# A minibinder for a clostridial DUF1659 domain-containing protein

The target is a DUF1659 domain-containing protein from Clostridium, and the sequence used may be one domain of it: MIIDNLKSLSLTIEIENGVNSKGEKIFKKRTFSGIRLDAPYENIYNVADAISEILETETGEFLLNKTISIEKTLDEE

The 78-residue binder starts as: SEFSKIALAIYSVFVPPGDDEEEEEDDEELLRLFKRFVERHESKVDSPSELSFIRAVKNAKTASEFFSALRSFARQLQ

Here is the predicted structure of the unmutated complex.
């Protein structure tokens, strides 16, 4: 059978980075790696929100990046 | 108590449970951000454990020292 394994988590915070020539807001992405695989989503959000409040610049979306491996087991069932 | 809630969330999200020394490229930025976090909250706390934790973070020179301070603080709150 085919199984998956969560390998890593990282948090991306969108941060305002000026405006383009059309006046549209530009965002850069700041990614924090090394998130514990067992961290509850509520705690990840609360940390992202705290970082957003510490930053002097307005933030956009909080994105959680997951890397998952897939493999075929020796077990036929 | 809001300070402790956020500090415990930071611990649960970023601090490894053991002494595994995984190097992260953004560890120094995390230290800088959370030094700012403790500075913003310093005037709002008067618990000895919170004040000791704040002092440890303000004196930390590395992300490893910051993680140690978080680990110690989390143990005190259990």
């Amino acid at each position: 059978m085919i199984i998956d394994n969560l390998k890593s988590l990282s948090l991306t915070i969108e941060i305002e980075n000026g405006v383009n020539s059309k006046g549209e807001k530009i965002f850069k992405k700041r990614t924090f790696s090394g998130i514990r695989l067992d961290a509850p989503y509520e705690n990840i959000y609360n940390v992202a929100d705290a970082i957003s409040e510490i930053l002097e610049t307005e933030t956009g979306e909080f994105l959680l990046n997951k890397t998952i491996s897939i493999e075929k087991t020796l077990d036929e069932e | 108590s809001e300070f402790s809630k956020i500090a415990l969330a930071i611990y649960s999200v970023f601090v490894p449970p053991g002494d595994d020394e995984e190097e992260e490229e953004d560890d120094e930025e995390l230290l800088r951000l959370f030094k700012r976090f403790v500075e913003r909250h310093e005037s709002k706390v008067d618990s000895p454990s919170e004040l000791s934790f704040i002092r440890a973070v303000k004196n930390a020179k590395t992300a490893s020292e910051f993680f140690s301070a978080l680990r110690s603080f989390a143990r005190q709150l259990q």

Every structure and every outcome described here was computed, and none was measured in a laboratory.

1. The first variant carries A9S, V13A and E24S. In the starting design, which is the first incumbent, binder Ala9 packs against target Asn43. Binder Val13 packs on target Ile35, Asn43, Ile44 and Val47 and shares a backbone-to-backbone hydrogen bond with target Arg36, while binder Glu24 hydrogen-bonds to target Ser33. Predicted binding is reduced, so the incumbent stays. Ser9 now hydrogen-bonds to target Asn46 and Ala13 keeps its backbone bond, but the packing at 13 and the bond from 24 are gone, as is one from binder Ser12 to target Asn43. That net loss of contacts probably matters, though no single change can be blamed.

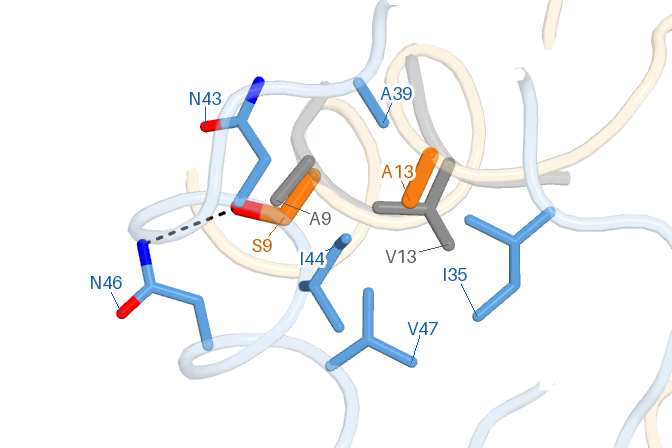
Close-up of V13A and A9S, with target residues Ile35, Asn43, Ile44, Asn46 and Val47; old side chains are gray, new ones orange and the target's residues blue. Dashes in these pictures mark polar contacts in a single prediction; the description keeps to bonds found in a majority of the models.

2. Next come V13Y, L30F and F37Y, all at hydrophobic contacts. Besides Val13, these replace binder Leu30, which packs on target Phe32, and binder Phe37, which packs on target Ile54. The variant scores far below the incumbent, which is kept. The model does not settle on a reliable arrangement of the complex, so no new contacts can be read. Tyrosine is much larger than valine, and crowding at 13 is one possible cause.

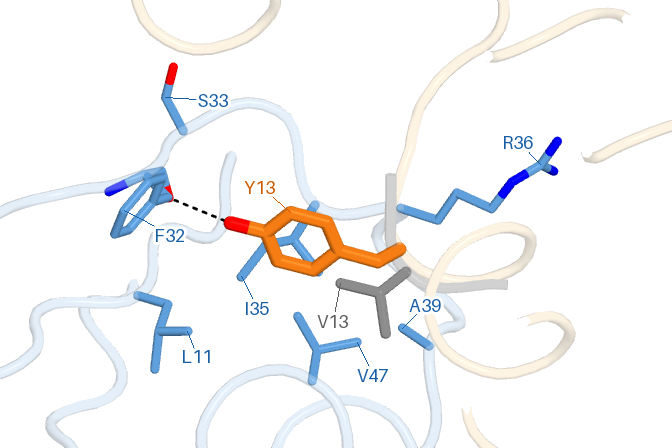
Close-up of V13Y, with target residues Phe32, Ile35, Arg36 and Val47.

3. This variant combines V13A, D26S and R40K. In the incumbent, binder Asp26 forms a salt bridge with target Arg30 and its side chain hydrogen-bonds to the backbone of target Ser33. Binder Arg40 reaches the backbone of target Glu53. Computed binding goes down, and the incumbent stands. Ala13 still packs on target Val47, and Ser26 holds on to target Ser33 while touching Phe32, but the salt bridge is lost and Lys40 finds no lasting partner. Several weakened contacts together plausibly explain the drop.

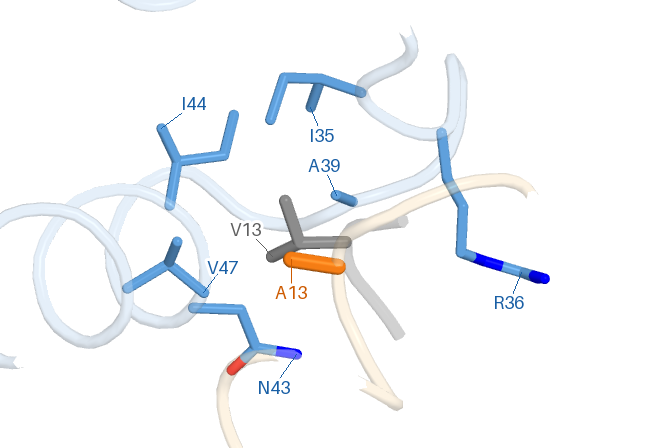
Close-up of V13A, with target residues Ile35, Arg36, Asn43, Ile44 and Val47.

4. V13A returns, now paired with E29D. Binder Glu29 packs against target Arg30 and forms a salt bridge with it. Predicted binding is greatly reduced, and the incumbent is retained. The predicted complex is too uncertain to show what either new residue touches. Both changes shorten a side chain at the interface, but the result does not show which one matters.

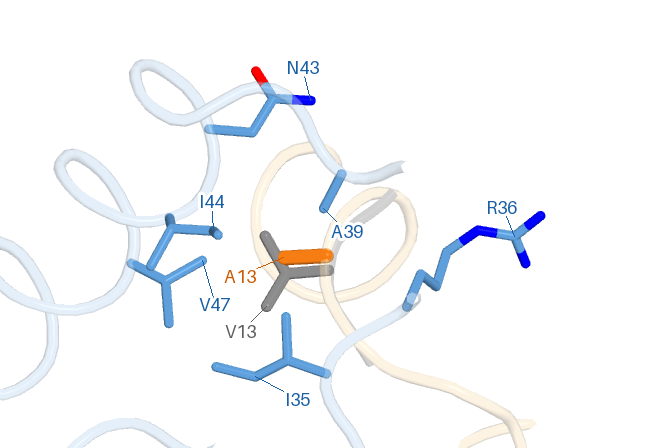
Close-up of V13A, with target residues Ile35, Arg36, Asn43, Ile44 and Val47.

5. The changes here are D26E, L33Y and F37P. Asp26 is the partner of target Arg30 and Ser33, binder Leu33 packs on target Phe32, and Phe37 packs on target Ile54. The variant underperforms the incumbent in silico by a wide margin and is dropped. Again no trustworthy pose emerges. Proline fits poorly within a helix because its backbone nitrogen has no hydrogen to donate, so F37P may disturb the helix itself, but the other two changes could contribute.

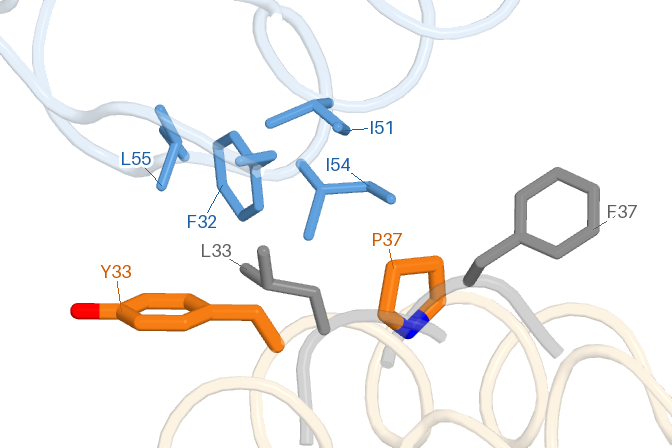
Close-up of L33Y and F37P, laid onto the earlier design's pose, with target residues Phe32, Ile51 and Ile54.

6. L30I, F34P and R36W are made together. Leu30 rests on target Phe32 and binder Phe34 on target Ile51. Binder Arg36 packs on target Ile54, hydrogen-bonds to its backbone and forms a salt bridge with target Glu56. Computed binding goes down sharply, leaving the incumbent in place. The new contacts cannot be modelled with confidence. Proline in mid-helix is again a likely problem, and tryptophan cannot replace the positive charge that faced Glu56.

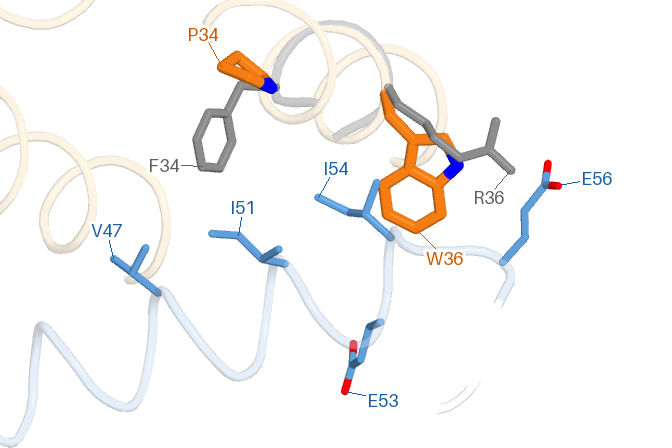
Close-up of R36W and F34P, laid onto the earlier design's pose, with target residues Ile51, Glu53, Ile54 and Glu56.

7. This variant has F14Y, E29K and L30R. Binder Phe14 packs on target Phe32, Ile35 and Val47, Glu29 pairs with target Arg30, and Leu30 covers target Phe32. Predicted binding is essentially unchanged, and the incumbent is not replaced. Tyr14 now sits against target Gly34, Lys29 has only a slight contact with Arg30, and Arg30 of the binder hydrogen-bonds to the backbone of target Ser33. Binder Ile6 also gains packing on target Ala50. These gains may offset the lost contacts.

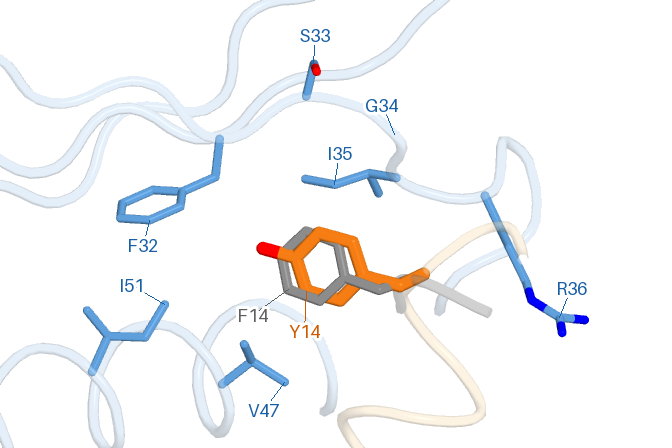
Close-up of F14Y, with target residues Phe32, Gly34, Ile35 and Val47.

8. A9S and V13A appear again, this time with S72D. Ala9 and Val13 make the contacts already described around target Asn43, whereas binder Ser72 has no steady contact with the target. The variant scores far below the incumbent, which remains. Ser9 packs on target Asn43 and hydrogen-bonds to Asn46, and Ala13 keeps only its backbone bond. Ser12 loses its bond to Asn43, and Leu30 its packing on Phe32. Asp72 touches nothing on the target, and the contacts do not fully explain so large a fall.

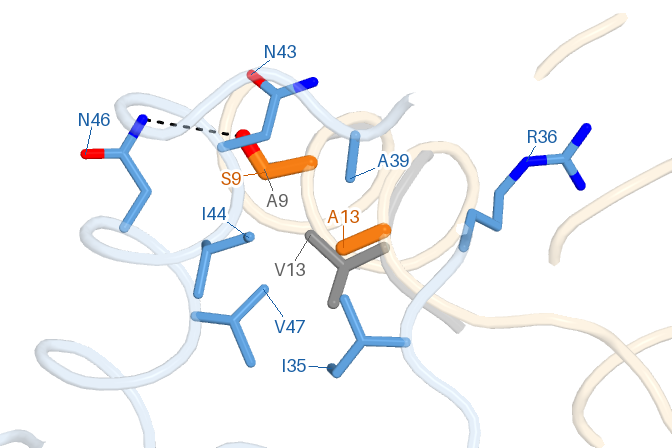
Close-up of V13A and A9S, with target residues Ile35, Asn43, Ile44, Asn46 and Val47.

9. Two loop residues change, F14S and P17S. Phe14 fills the space between target Phe32, Ile35 and Val47, and binder Pro17 packs on target Arg36. Predicted binding is much reduced, so the incumbent carries on. The modelled complex is not dependable enough to assign new contacts. Serine is small and polar, so at 14 it probably cannot replace the hydrophobic cover that phenylalanine provides.

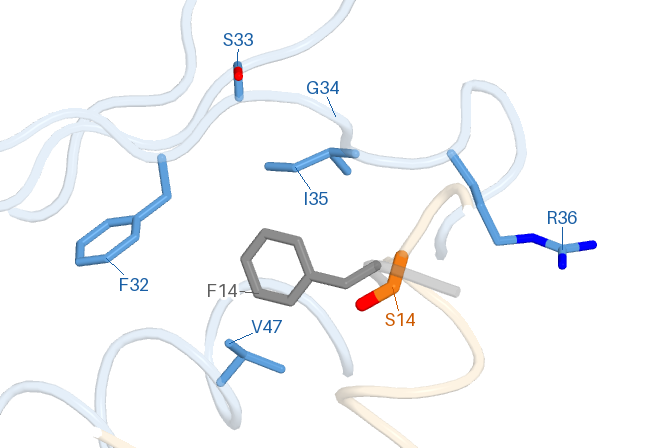
Close-up of F14S, with target residues Phe32, Ile35, Arg36 and Val47.

10. S12A, L30F and F37N are combined. Ser12 hydrogen-bonds to target Asn43, while Leu30 and Phe37 pack on target Phe32 and Ile54. In silico the variant falls far short of the incumbent, which is kept. No firm pose is available. Asparagine at 37 puts a polar group where a large hydrophobic one met Ile54, a plausible but unisolated cause.

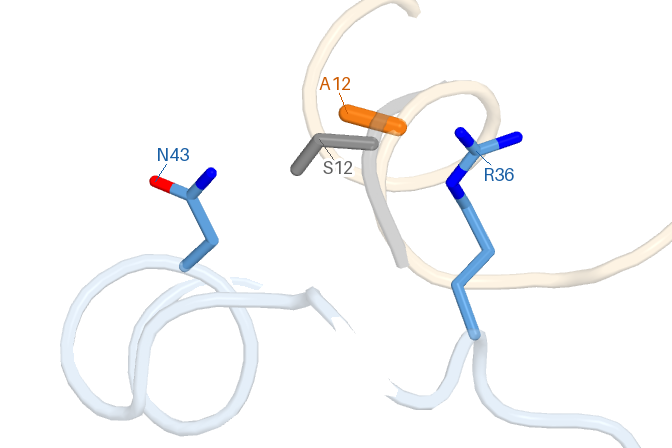
Close-up of S12A, with target residues Arg36 and Asn43.

11. Here the changes are I10A, P16A and R36E. Binder Ile10 and Pro16 make only slight contacts, with target Val47 and Arg36 respectively, while Arg36 of the binder is the residue that engages target Ile54 and Glu56. Computed binding goes down, and the incumbent holds. Ala10 and Ala16 keep their faint contacts, and Glu36 still packs on Ile54. However, its negative charge now lies near target Glu56, where repulsion is likely in place of a salt bridge.

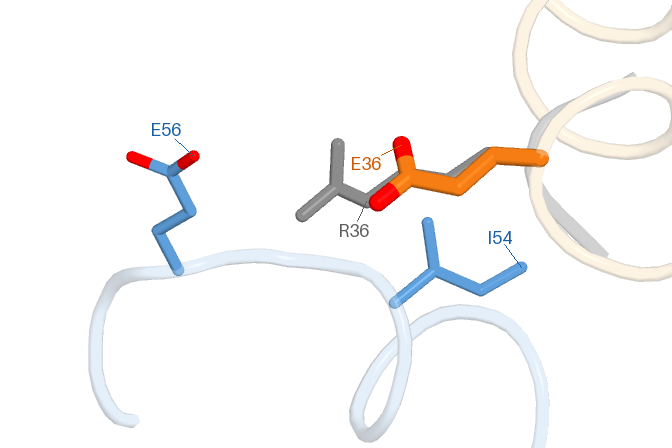
Close-up of R36E, with target residues Ile54 and Glu56.

12. S12L, V13W and L33W all introduce larger side chains. They replace the hydrogen bond to target Asn43, the packing of Val13 and the contact of Leu33 with target Phe32. The variant scores far below the incumbent and is set aside. Its pose is unresolved. The added bulk may simply not fit against this surface, although the three changes cannot be separated.

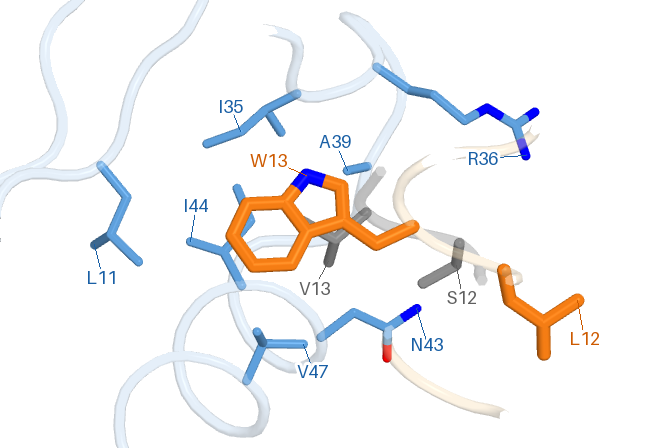
Close-up of V13W and S12L, with target residues Ile35, Arg36, Asn43, Ile44 and Val47.

13. This variant contains S12A, E24S and R40L. The old residues each supply a hydrogen bond: Ser12 to target Asn43, Glu24 to target Ser33, and Arg40 to the backbone of target Glu53. Predicted binding holds level, and the incumbent stays. Ala12 and Leu40 make only glancing contacts, and Ser24 none that lasts. The model therefore seems to tolerate losing these three polar contacts together.

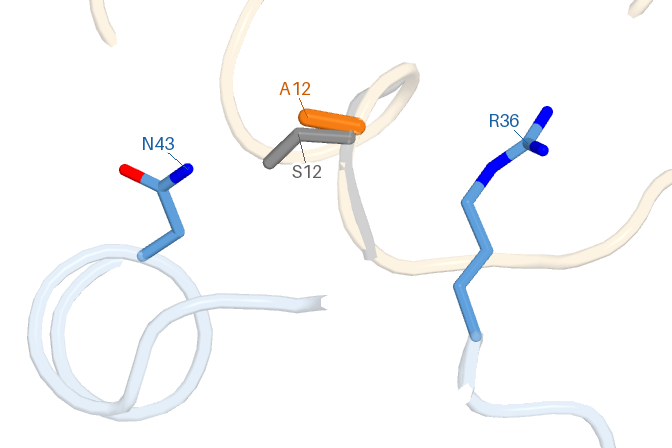
Close-up of S12A, with target residues Arg36 and Asn43.

14. V15I, L33V and F37Q come next. The backbone of binder Val15 hydrogen-bonds to target Arg36, and Leu33 and Phe37 pack on target Phe32 and Ile54. The variant underperforms the incumbent in silico and is not adopted. Ile15 packs on target Gly34, Ile35 and Arg36 and gains a backbone-to-backbone bond with Gly34. Gln37 still packs on Ile54 and reaches the backbone of Ala50. Val33, being shorter, loses Phe32, which may outweigh those gains.

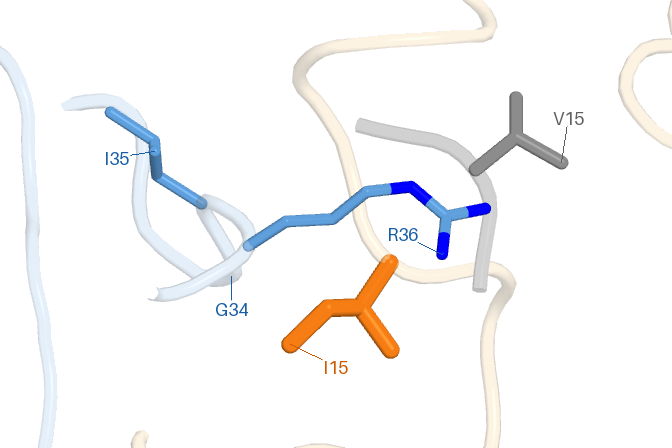
Close-up of V15I, with target residues Gly34, Ile35 and Arg36.

15. A9S and V13A are now joined by S12A. The three old residues all meet target Asn43, Ser12 through a hydrogen bond. Predicted binding is improved, and this variant becomes the incumbent. Ser9 packs on Asn43 and hydrogen-bonds to both Asn43 and Asn46, Ala12 packs on Asn43, and Ala13 keeps its backbone bond to Arg36. Binder Ile6 gains target Asn46 and Ala50, and Leu33 gains Ile51. Ser9 may take over the polar role that Ser12 gives up.

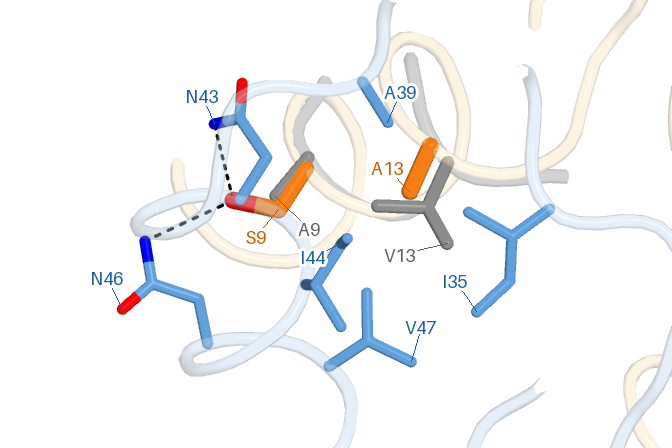
Close-up of V13A and A9S, with target residues Ile35, Asn43, Ile44, Asn46 and Val47.

16. V15I and D26S are added to the new incumbent. Val15 offers its backbone to target Arg36, and Asp26 contacts target Arg30, Phe32 and Ser33. The variant outperforms the incumbent in silico and replaces it. Ile15 packs on target Gly34, Ile35 and Arg36 and bonds to the backbone of Gly34. Ser26 gives up the salt bridge but keeps Phe32 and Ser33. The backbones of binder Tyr11 and Phe14 also gain bonds to Arg36. The larger hydrophobic side chain at 15 probably helps.

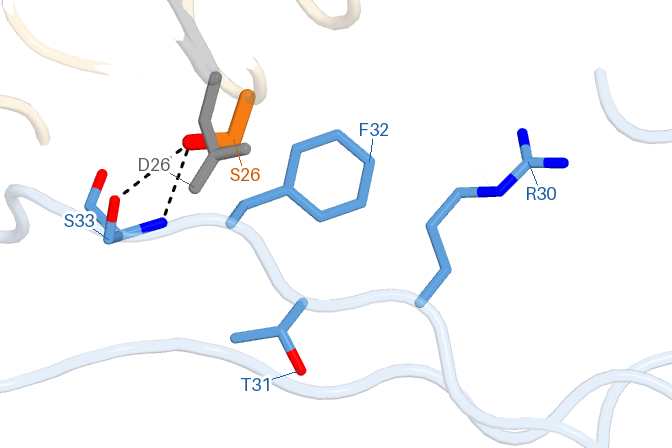
Close-up of D26S, with target residues Arg30, Thr31, Phe32 and Ser33.

17. E25D, S64Y and Q76A fall at binder positions with no steady target contact. Predicted binding is unchanged, and the incumbent remains. The new residues make no steady contact either, which fits the flat result.

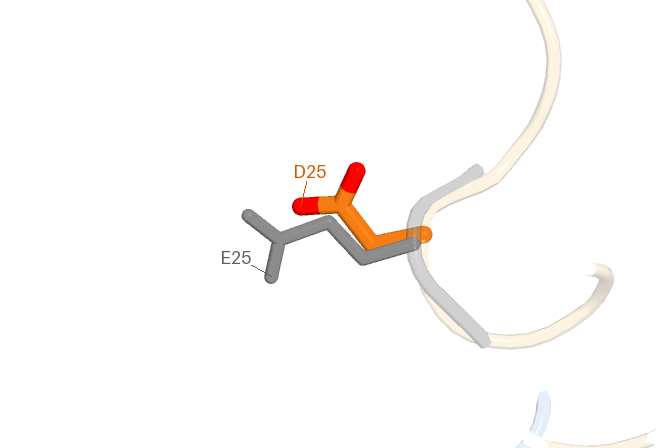
Close-up of E25D, where no target residue is close enough to be drawn.

18. A12S and S26D reverse two earlier changes, and H41E is new. Ala12 packs on target Asn43 and its backbone bonds to Arg36, Ser26 contacts Phe32 and Ser33, and binder His41 lies near target Glu53. Computed binding drops steeply, so the incumbent is kept. Asp26 retains the contacts of Ser26 without regaining a salt bridge, while Ser12 makes only slight contacts and Ser9 loses Asn43. Glu41 also places a negative charge near Glu53, a possible source of repulsion.

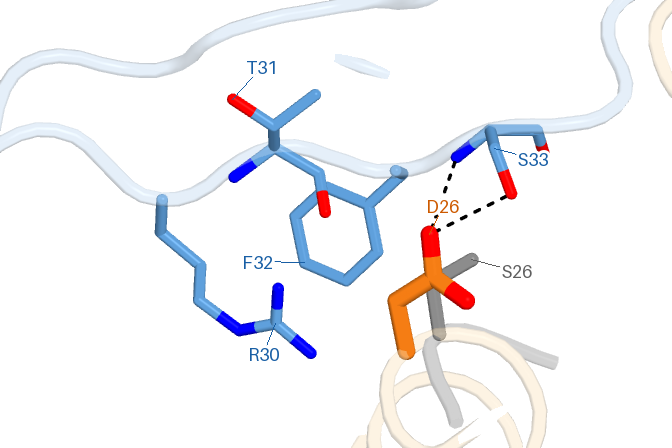
Close-up of S26D, with target residues Arg30, Thr31, Phe32 and Ser33.

19. The variant has K5V, R40K and F53A. Binder Lys5 lies close to target Asn46, Arg40 packs on target Ile54 and hydrogen-bonds to the backbone of Glu53 and Ile54, and binder Phe53 touches nothing on the target. Predicted binding is improved, and the variant becomes the incumbent. Lys40 now forms a salt bridge with Glu53, a natural pairing of opposite charges, though the other changes may contribute. Binder Glu2 ends up near Glu53, a like-charge contact that is probably unhelpful.

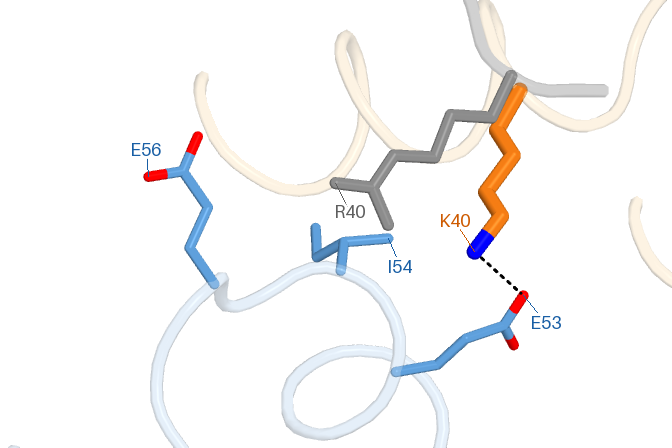
Close-up of R40K, with target residues Glu53, Ile54 and Glu56.

This last variant is the best design of the run, with predicted binding far above the start: SEFSVIALSIYAAFIPPGDDEEEEESDEELLRLFKRFVEKHESKVDSPSELSAIRAVKNAKTASEFFSALRSFARQLQ

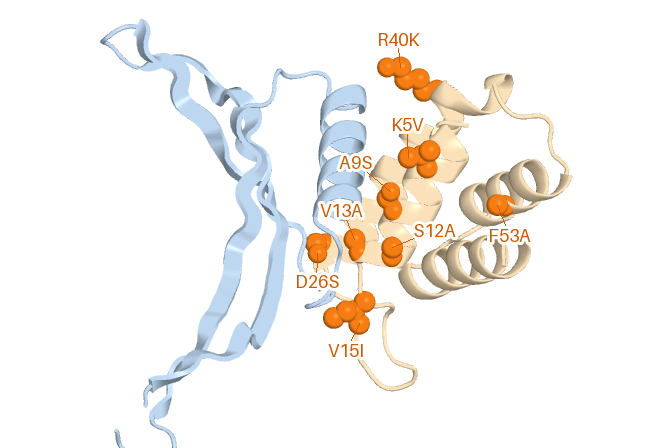
The whole final complex, with the target pale blue, the binder pale orange and the side chains that differ from the start shown as orange spheres.

What this target wants, as far as the predictions go, is a hydrophobic core with well-placed polar contacts around it. Binder Phe14, Leu30, Leu33 and Phe37 cover target Phe32, Ile35, Val47, Ala50, Ile51 and Ile54. At 33, leucine is favored over valine, tyrosine and tryptophan, and at 37 phenylalanine over every replacement tried, though always in combination. An aromatic residue suits 14, where tyrosine is tolerated and serine coincides with a large loss. Leu30 is less clear, since arginine was neutral in one combination.

Around target Asn43, the predictions favor small residues: serine at 9 with alanine at 12 and 13. V13A fared badly without S12A, so these three are best treated as a set. Isoleucine at 15 and serine at 26 suit the stretch from Phe32 to Arg36, but both also appeared in losing combinations, so their benefit may depend on the residues around them.

Charge matters at the edges. Glu29 pairs with target Arg30, although one variant without that pairing held level. Positive residues at 36 and 40 suit the acidic end near Glu53 and Glu56, with the case for lysine at 40 resting on its final setting. The predictions advise against proline within the contacting helix, bulky residues at 13, and added negative charge facing Glu53 or Glu56.